# Side-chain swaps in a minibinder for ribosomal protein uS11c

The target was small ribosomal subunit protein uS11c: MKSIHRINNALLYIQSTFNNTLITVTDFQGKALYWSSSGVNGFKGSKKNTPFAAQITAEKIALKSLQRGINYVELLINGPGSNRDIVINTLQLKGLNIILIKDVTSLPHNGCRPPKKRRI

The starting binder had 85 residues: QEKEYREKLRLRYRRFAEKLQKALDKYEERFEKDEEEIKEEKEDEEEKKKKKKKVYKKMEEEIDEFFEENEEEFREFIQFLRNNQ

Backbone model:
């Protein structure tokens, strides 16, 4: 038995909030392989939710992915659109091929009013 | 009913996204406090750099542990997001 690795593809789960950008790379079964965030890249407080922090986080993820031989990615994006565009553009500029983009921000079925963060 | 089941599932996974964010915020906030304490110390810059690197590594380890402890739930969460339209 020679090979059990066939990964050229991965999923990037991107979660943006008011406070942070988190990118988690998973296989297609959902196993987390590695991750990065604005905070782990040295941004603090309000600077964690800036376009630049999102760009740096995406750059780190793209570099790690390419080093591992991952060239094709599907994106699952949960969060604001402005950081979404910067993350997408940065991943493409660094050399990843984005084969699918899915915005999962609007998960609630009944969306007449925006969901509130009521879980504490 | 099937609609009610799907709504419960969506709420469960939205709650997981909140759990993930709360864990990340908690660990990074603690890291920021620890780093600020290092800045206030009277040690030289090389020793401060060593302490800062150790704090950073500890934060990464704690977030890695979150993913390990929640591996099945995160996997189900990702599969739901990928397959749900």
């Amino acid at each position: 038995m020679k090979s059990i690795h066939r990964i050229n593809n991965a999923l990037l789960y991107i979660q943006s909030t008011f406070n942070n950008t988190l990118i988690t790379v998973t296989d297609f079964q959902g196993k987390a392989l590695y991750w990065s965030s604005s905070g782990v890249n040295g941004f603090k407080g309000s600077k964690k939710n800036t376009p630049f922090a999102a760009q740096i986080t995406a750059e780190k993820i793209a570099l790690k992915s390419l080093q591992r031989g991952i060239n094709y990615v599907e994106l699952l994006i949960n969060g604001p659109g402005s950081n979404r565009d910067i993350v997408i553009n940065t991943l493409q500029l660094k050399g990843l091929n984005i084969i699918l983009i899915k915005d999962v921000t609007s998960l609630p079925h009944n969306g007449c009013r925006p969901p509130k963060k009521r879980r504490i | 009913q099937e609609k009610e089941y799907r709504e419960k599932l969506r709420l469960r996974y939205r709650r997981f996204a909140e759990k993930l964010q709360k864990a990340l915020d908690k660990y990074e906030e603690r890291f920021e406090k620890d780093e600020e304490e290092i800045k206030e110390e009277k040690e030289d810059e090389e020793e401060k750099k060593k302490k800062k690197k150790k704090v950073y590594k500890k934060m990464e380890e704690e977030i890695d542990e979150f993913f390990e402890e929640n591996e099945e739930e995160f996997r189900e969460f990702i599969q739901f997001l990928r397959n749900n339209q």

Two binder helices lay across a target surface of strands and loops. Helix 1 ran past target Q15, T17, N20 and L22 toward the positively charged K44 and K48. Helix 2 crossed target V40, W35 and Y13 and ended near K102 and V104.

All structures and changes in binding described here were predicted by computation, and none was checked by experiment. Each candidate was compared with the parent, the best design up to that point. Swaps always refer to binder residues.

## The charged edge and helix 2

The first candidate carried K57Q, at a helix 2 position with no steady target contact. It was predicted to be neutral. The glutamine found no partner either, so the lost charge probably mattered little.

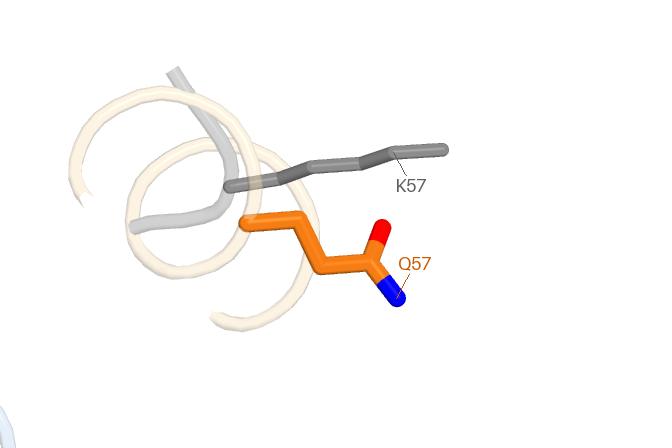
K57Q, with no target residue near enough to draw; close-ups show the old side chain in gray, the new one in orange and target residues in blue. Each close-up shows one of several predicted models, with close polar atoms joined by dashes; only those that persist from model to model count as bonds in the text.

E35D+R82M altered two salt bridges: E35 paired with target K44, and R82 with target E74 while also lying against target L11 and F28. The modelled interaction held steady. D35 kept its bridge, and binder E36 gained one to the same lysine. M82 lost the charge pair but retained the packing and a backbone hydrogen bond to target K102, which may have been enough. The parent was kept.

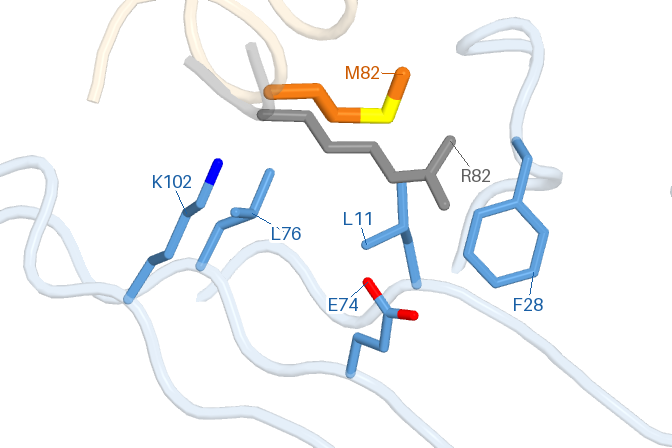
R82M among target L11, F28, E74, L76 and K102.

In E35N+D64E, the same bridge to target K44 was involved, along with D64's hydrogen bond to target W35. This candidate came out behind in the prediction. N35 made no steady contact, although binder E36 picked up the lysine. The longer E64 only grazed the tryptophan, and binder E60 left target V40. Lost polar contacts could explain the decline, but the two swaps could not be separated.

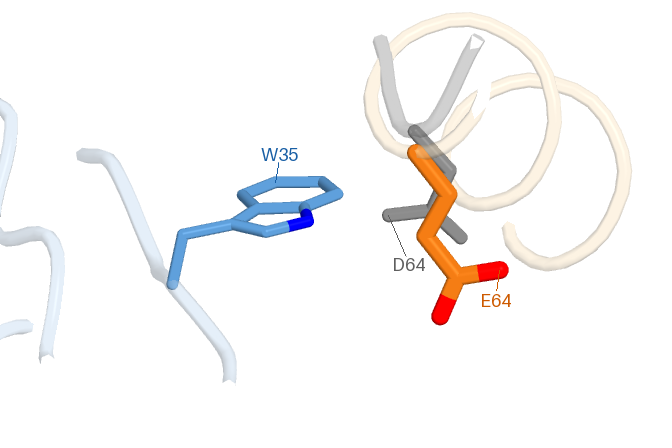
D64E beside target W35.

M59W replaced a methionine resting on target V40, and the modelled interaction got weaker. The tryptophan touched both G39 and V40 of the target, so the contacts offered no clear explanation. A bulky, rigid ring may have fitted less comfortably than a flexible chain.

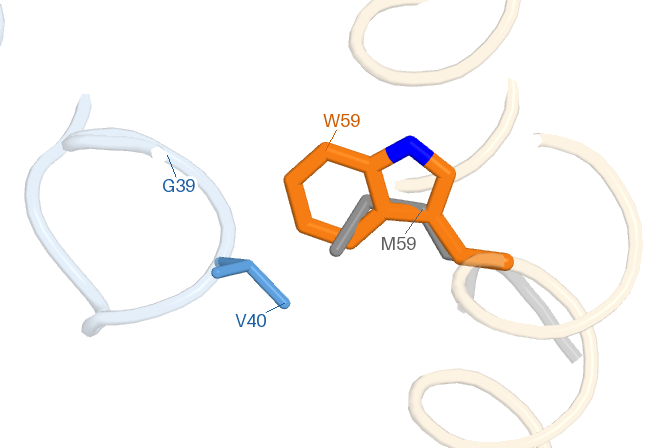
M59W with target G39 and V40.

F77M exchanged a phenylalanine that lay against target Y13. The swap was predicted to be beneficial. Methionine touched the same tyrosine and added no partner, though its flexibility may have let it settle better on the ring. This candidate became the parent.

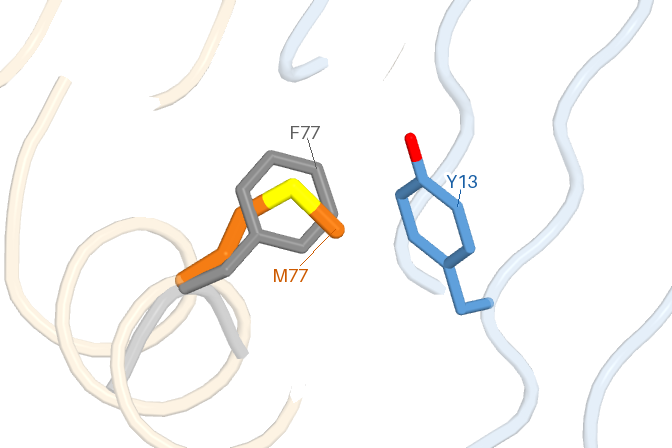
F77M next to target Y13.

## Target residues 19 to 21, the Q29 loop and the V40 patch

The next candidate was D25Q+R75T. D25 only brushed target N20, while R75 lay along target Q29 and G30. The prediction showed no real change. Q25 grazed target N19 instead, and T75 gave up Q29 but stayed on G30 and hydrogen-bonded to its backbone, plausibly an even trade. Neither swap was retained.

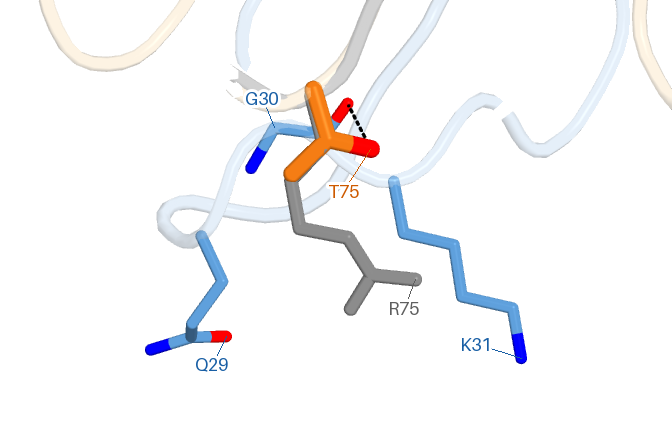
R75T with target Q29, G30 and K31.

E35R+Y56F reversed the charge facing target K44 and removed the hydroxyl from a tyrosine touching target V40 and G42. Together they were predicted to be neutral, leaving the parent in place. R35 had no steady contact, F56 kept only V40, and binder E60 lost its target contacts. The bridge at position 35 therefore looked dispensable, perhaps because water competes well for exposed charges.

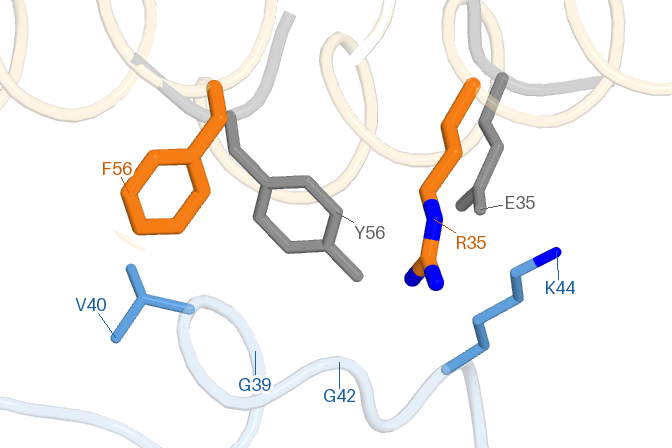
Y56F and E35R near target G39, V40, G42 and K44.

## The strand face and its rim

Q21M replaced a glutamine that hydrogen-bonded to target Q15 and touched target T17. The modelled interaction got stronger, and the swap was carried forward. Methionine packed against Q15, T17, N20 and L22 of the target, and binder D25 now hydrogen-bonded to N20. Broader packing probably outweighed the lost bond: even polar target residues offer carbon atoms for a nonpolar chain to cover.

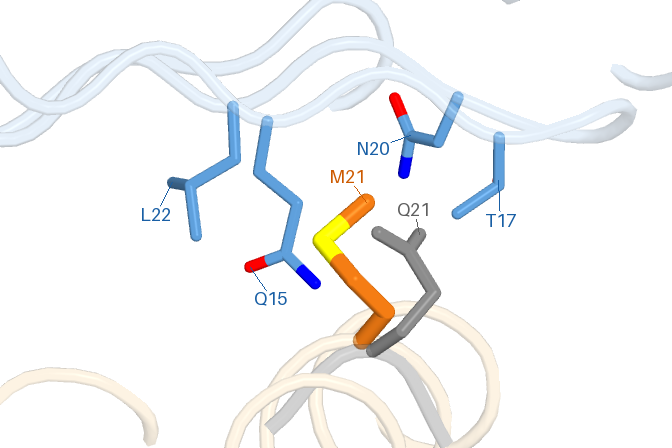
Q21M among target Q15, T17, N20 and L22.

D25I+R75L put branched hydrocarbons in place of the aspartate bonded to target N20 and the arginine on target Q29 and G30. The candidate fell far behind in the prediction. I25 had no steady contact and L75 kept only Q29. The binder also shifted, pulling its A17 from target Q15 and its L20 from target L22. Nonpolar groups may have suited these polar surroundings poorly, though neither swap could be blamed alone.

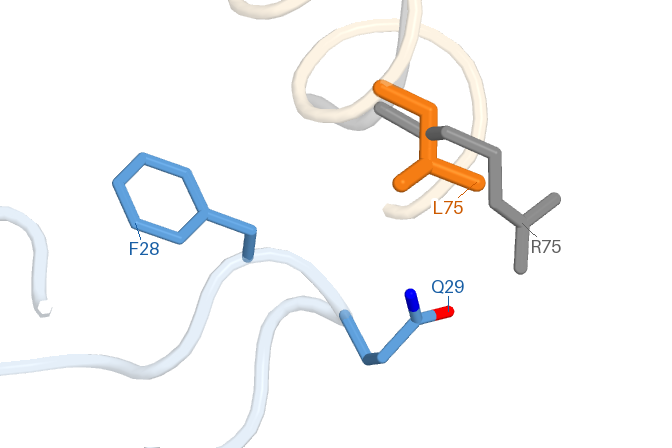
R75L with target F28 and Q29, the old binder overlaid on the new pose.

I78M changed an isoleucine nestled among target L11, Y13, G30 and L76. Predicted binding stayed about level, so isoleucine remained. Methionine kept those neighbours and added target T26, suggesting that either nonpolar chain filled the space adequately.

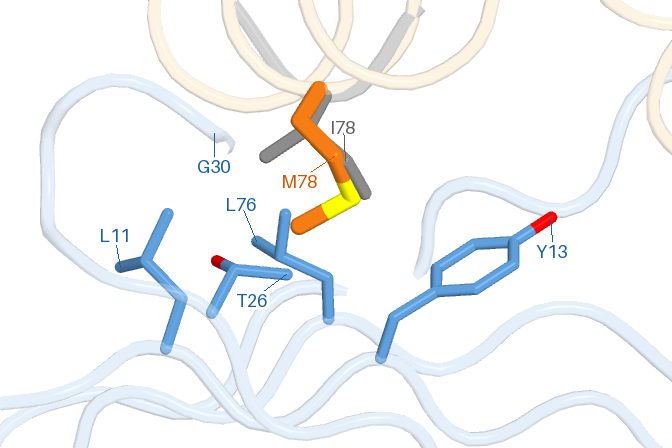
I78M among target L11, Y13, T26, G30 and L76.

M21N+E32W took away the methionine spanning the strand face and a glutamate that touched target K44 and paired with target K48. The combination was predicted to be deleterious. N21 reached only target Q15, and W32 lay on target G42 and K44 with no salt bridge. Binder D25 switched from target N20 to K48, and binder E35 lost its bridge. Reduced packing and disturbed charge pairing could both have contributed.

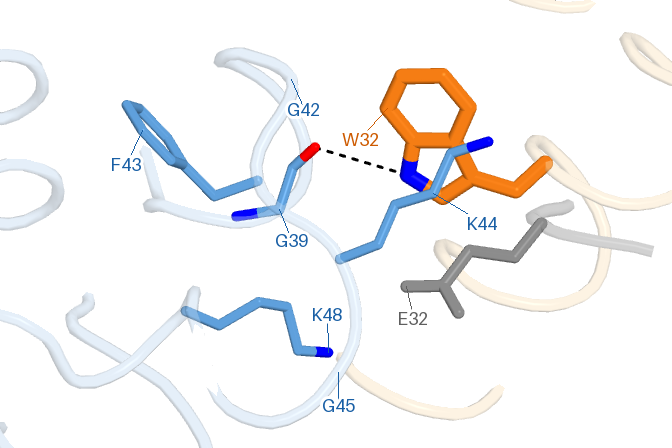
E32W near target G42, K44 and K48.

I63L rearranged the branching of a side chain resting on target W35. It made no appreciable difference in the prediction and was not kept. Leucine covered the same ring, as might be expected from its similar size and chemistry.

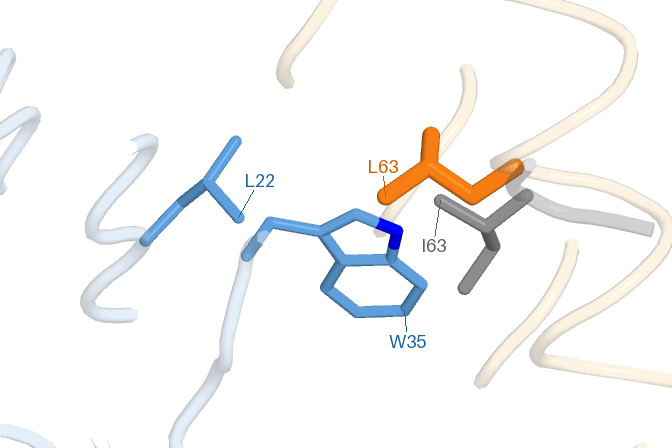
I63L with target L22 and W35.

## The binder's ends and contacts along both helices

E7R+L81K paired a charge reversal at a position without steady target contact with replacement of a leucine lying on target Y13 and V104. This candidate came out ahead in the prediction and became the parent. R7 still had no partner. K81 kept both packing contacts and added hydrogen bonds to target S106 and the backbone of V104, while binder E60 and I78 each lost a contact. Lysine's carbon stem and polar tip offered a plausible explanation, but an electrostatic contribution from R7 could not be excluded.

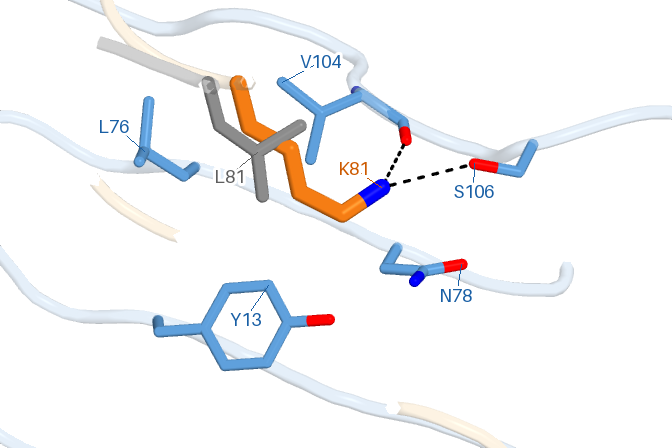
L81K among target Y13, L76, N78, V104 and S106.

D25G removed the side chain that hydrogen-bonded to target N20, and the modelled interaction weakened. Glycine made no steady contact. Glutamine had been tolerated here in a paired swap, but that was before the bond had formed. Both the lost bond and glycine's tendency to loosen helices may have counted.

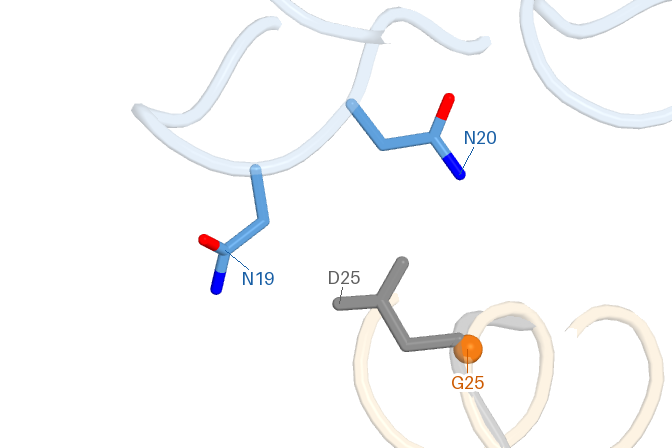
D25G beside target N19 and N20.

Y56L replaced a tyrosine that by now both packed on target V40 and hydrogen-bonded to its backbone. The predicted effect was neutral, and the parent stood. Leucine kept only the packing, while binder E60 regained target W35 and V40. As with phenylalanine earlier, nonpolar cover of the valine seemed sufficient.

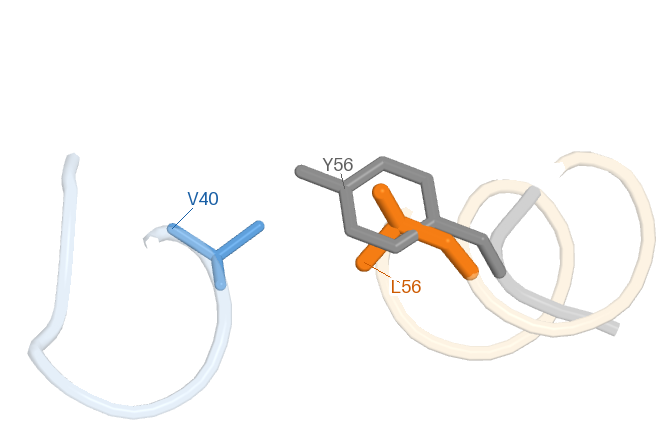
Y56L next to target V40.

N84Y changed a residue near the binder's C-terminus that had no steady target contact in the parent. The modelled interaction was essentially unchanged, so the swap was dropped. Tyrosine found no partner either, leaving its larger surface apparently unused.

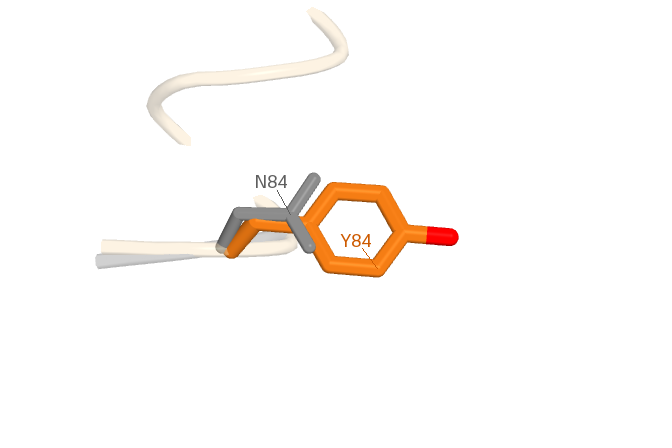
N84Y, with no target residue close enough to be shown.

M21Q+F67L restored the original glutamine on the strand face and shrank a phenylalanine that spanned target T24, A32 and W35. The modelled interaction became much weaker. Q21 recovered its bond to target Q15 but left target N20 and L22, and L67 touched only W35. Binder D25 and Y56 lost their hydrogen bonds, with a few contacts gained elsewhere. Undoing Q21M probably explained part of the drop, and the thinner packing at position 67 may have added to it.

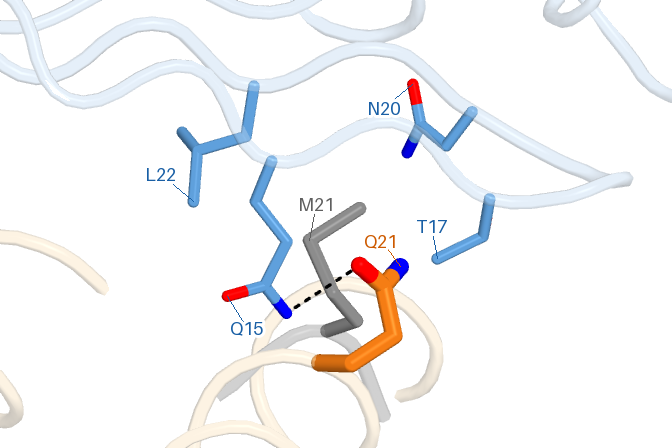
M21Q with target Q15, T17, N20 and L22.

## What the target wants from a binder

The best design carried E7R+Q21M+F77M+L81K and came out far ahead of the start in the prediction, with a confidently modelled interface: QEKEYRRKLRLRYRRFAEKLMKALDKYEERFEKDEEEIKEEKEDEEEKKKKKKKVYKKMEEEIDEFFEENEEEFREMIQFKRNNQ

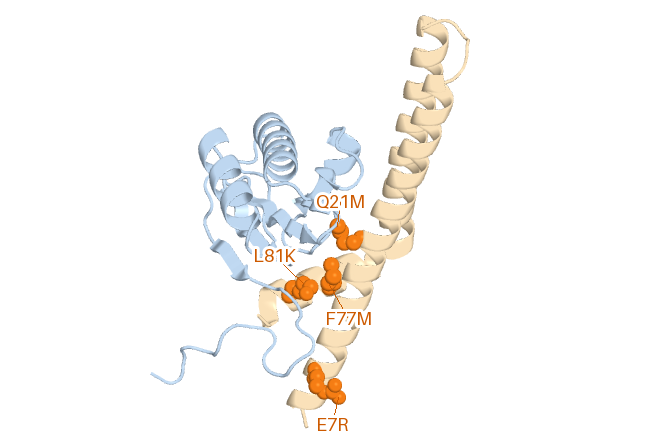
The final complex, with the target in pale blue, the binder in pale orange and the side chains that differ from the start as orange spheres.

The predictions favored flexible nonpolar side chains on the target's strands. The clearest cases, each tested alone, were binder M21 across target Q15, T17, N20 and L22, and binder M77 on target Y13. Binder F67 was worth keeping over target T24, A32 and W35, although it was only changed in a pair. Binder L20, L24 and F74 also packed on this face but were never varied. Binder positions 56, 63 and 78 accepted other nonpolar residues without predicted gain.

Around that core, the predictions favored polar tips with partners in reach: binder D25 at target N20, and binder K81, introduced alongside R7, at target V104 and S106. The better designs also retained binder E28 and E32 against target K48, and binder D64 against target W35. The salt bridges from binder positions 35 and 82 appeared less important.

The predictions argued against tryptophan at binder position 59, glycine at 25, polar amides at 21, and branched hydrocarbons at 25 and 75 together. Extra contacts alone did not ensure a predicted gain; what seemed to count was a side chain whose shape and polarity matched the surface beneath it.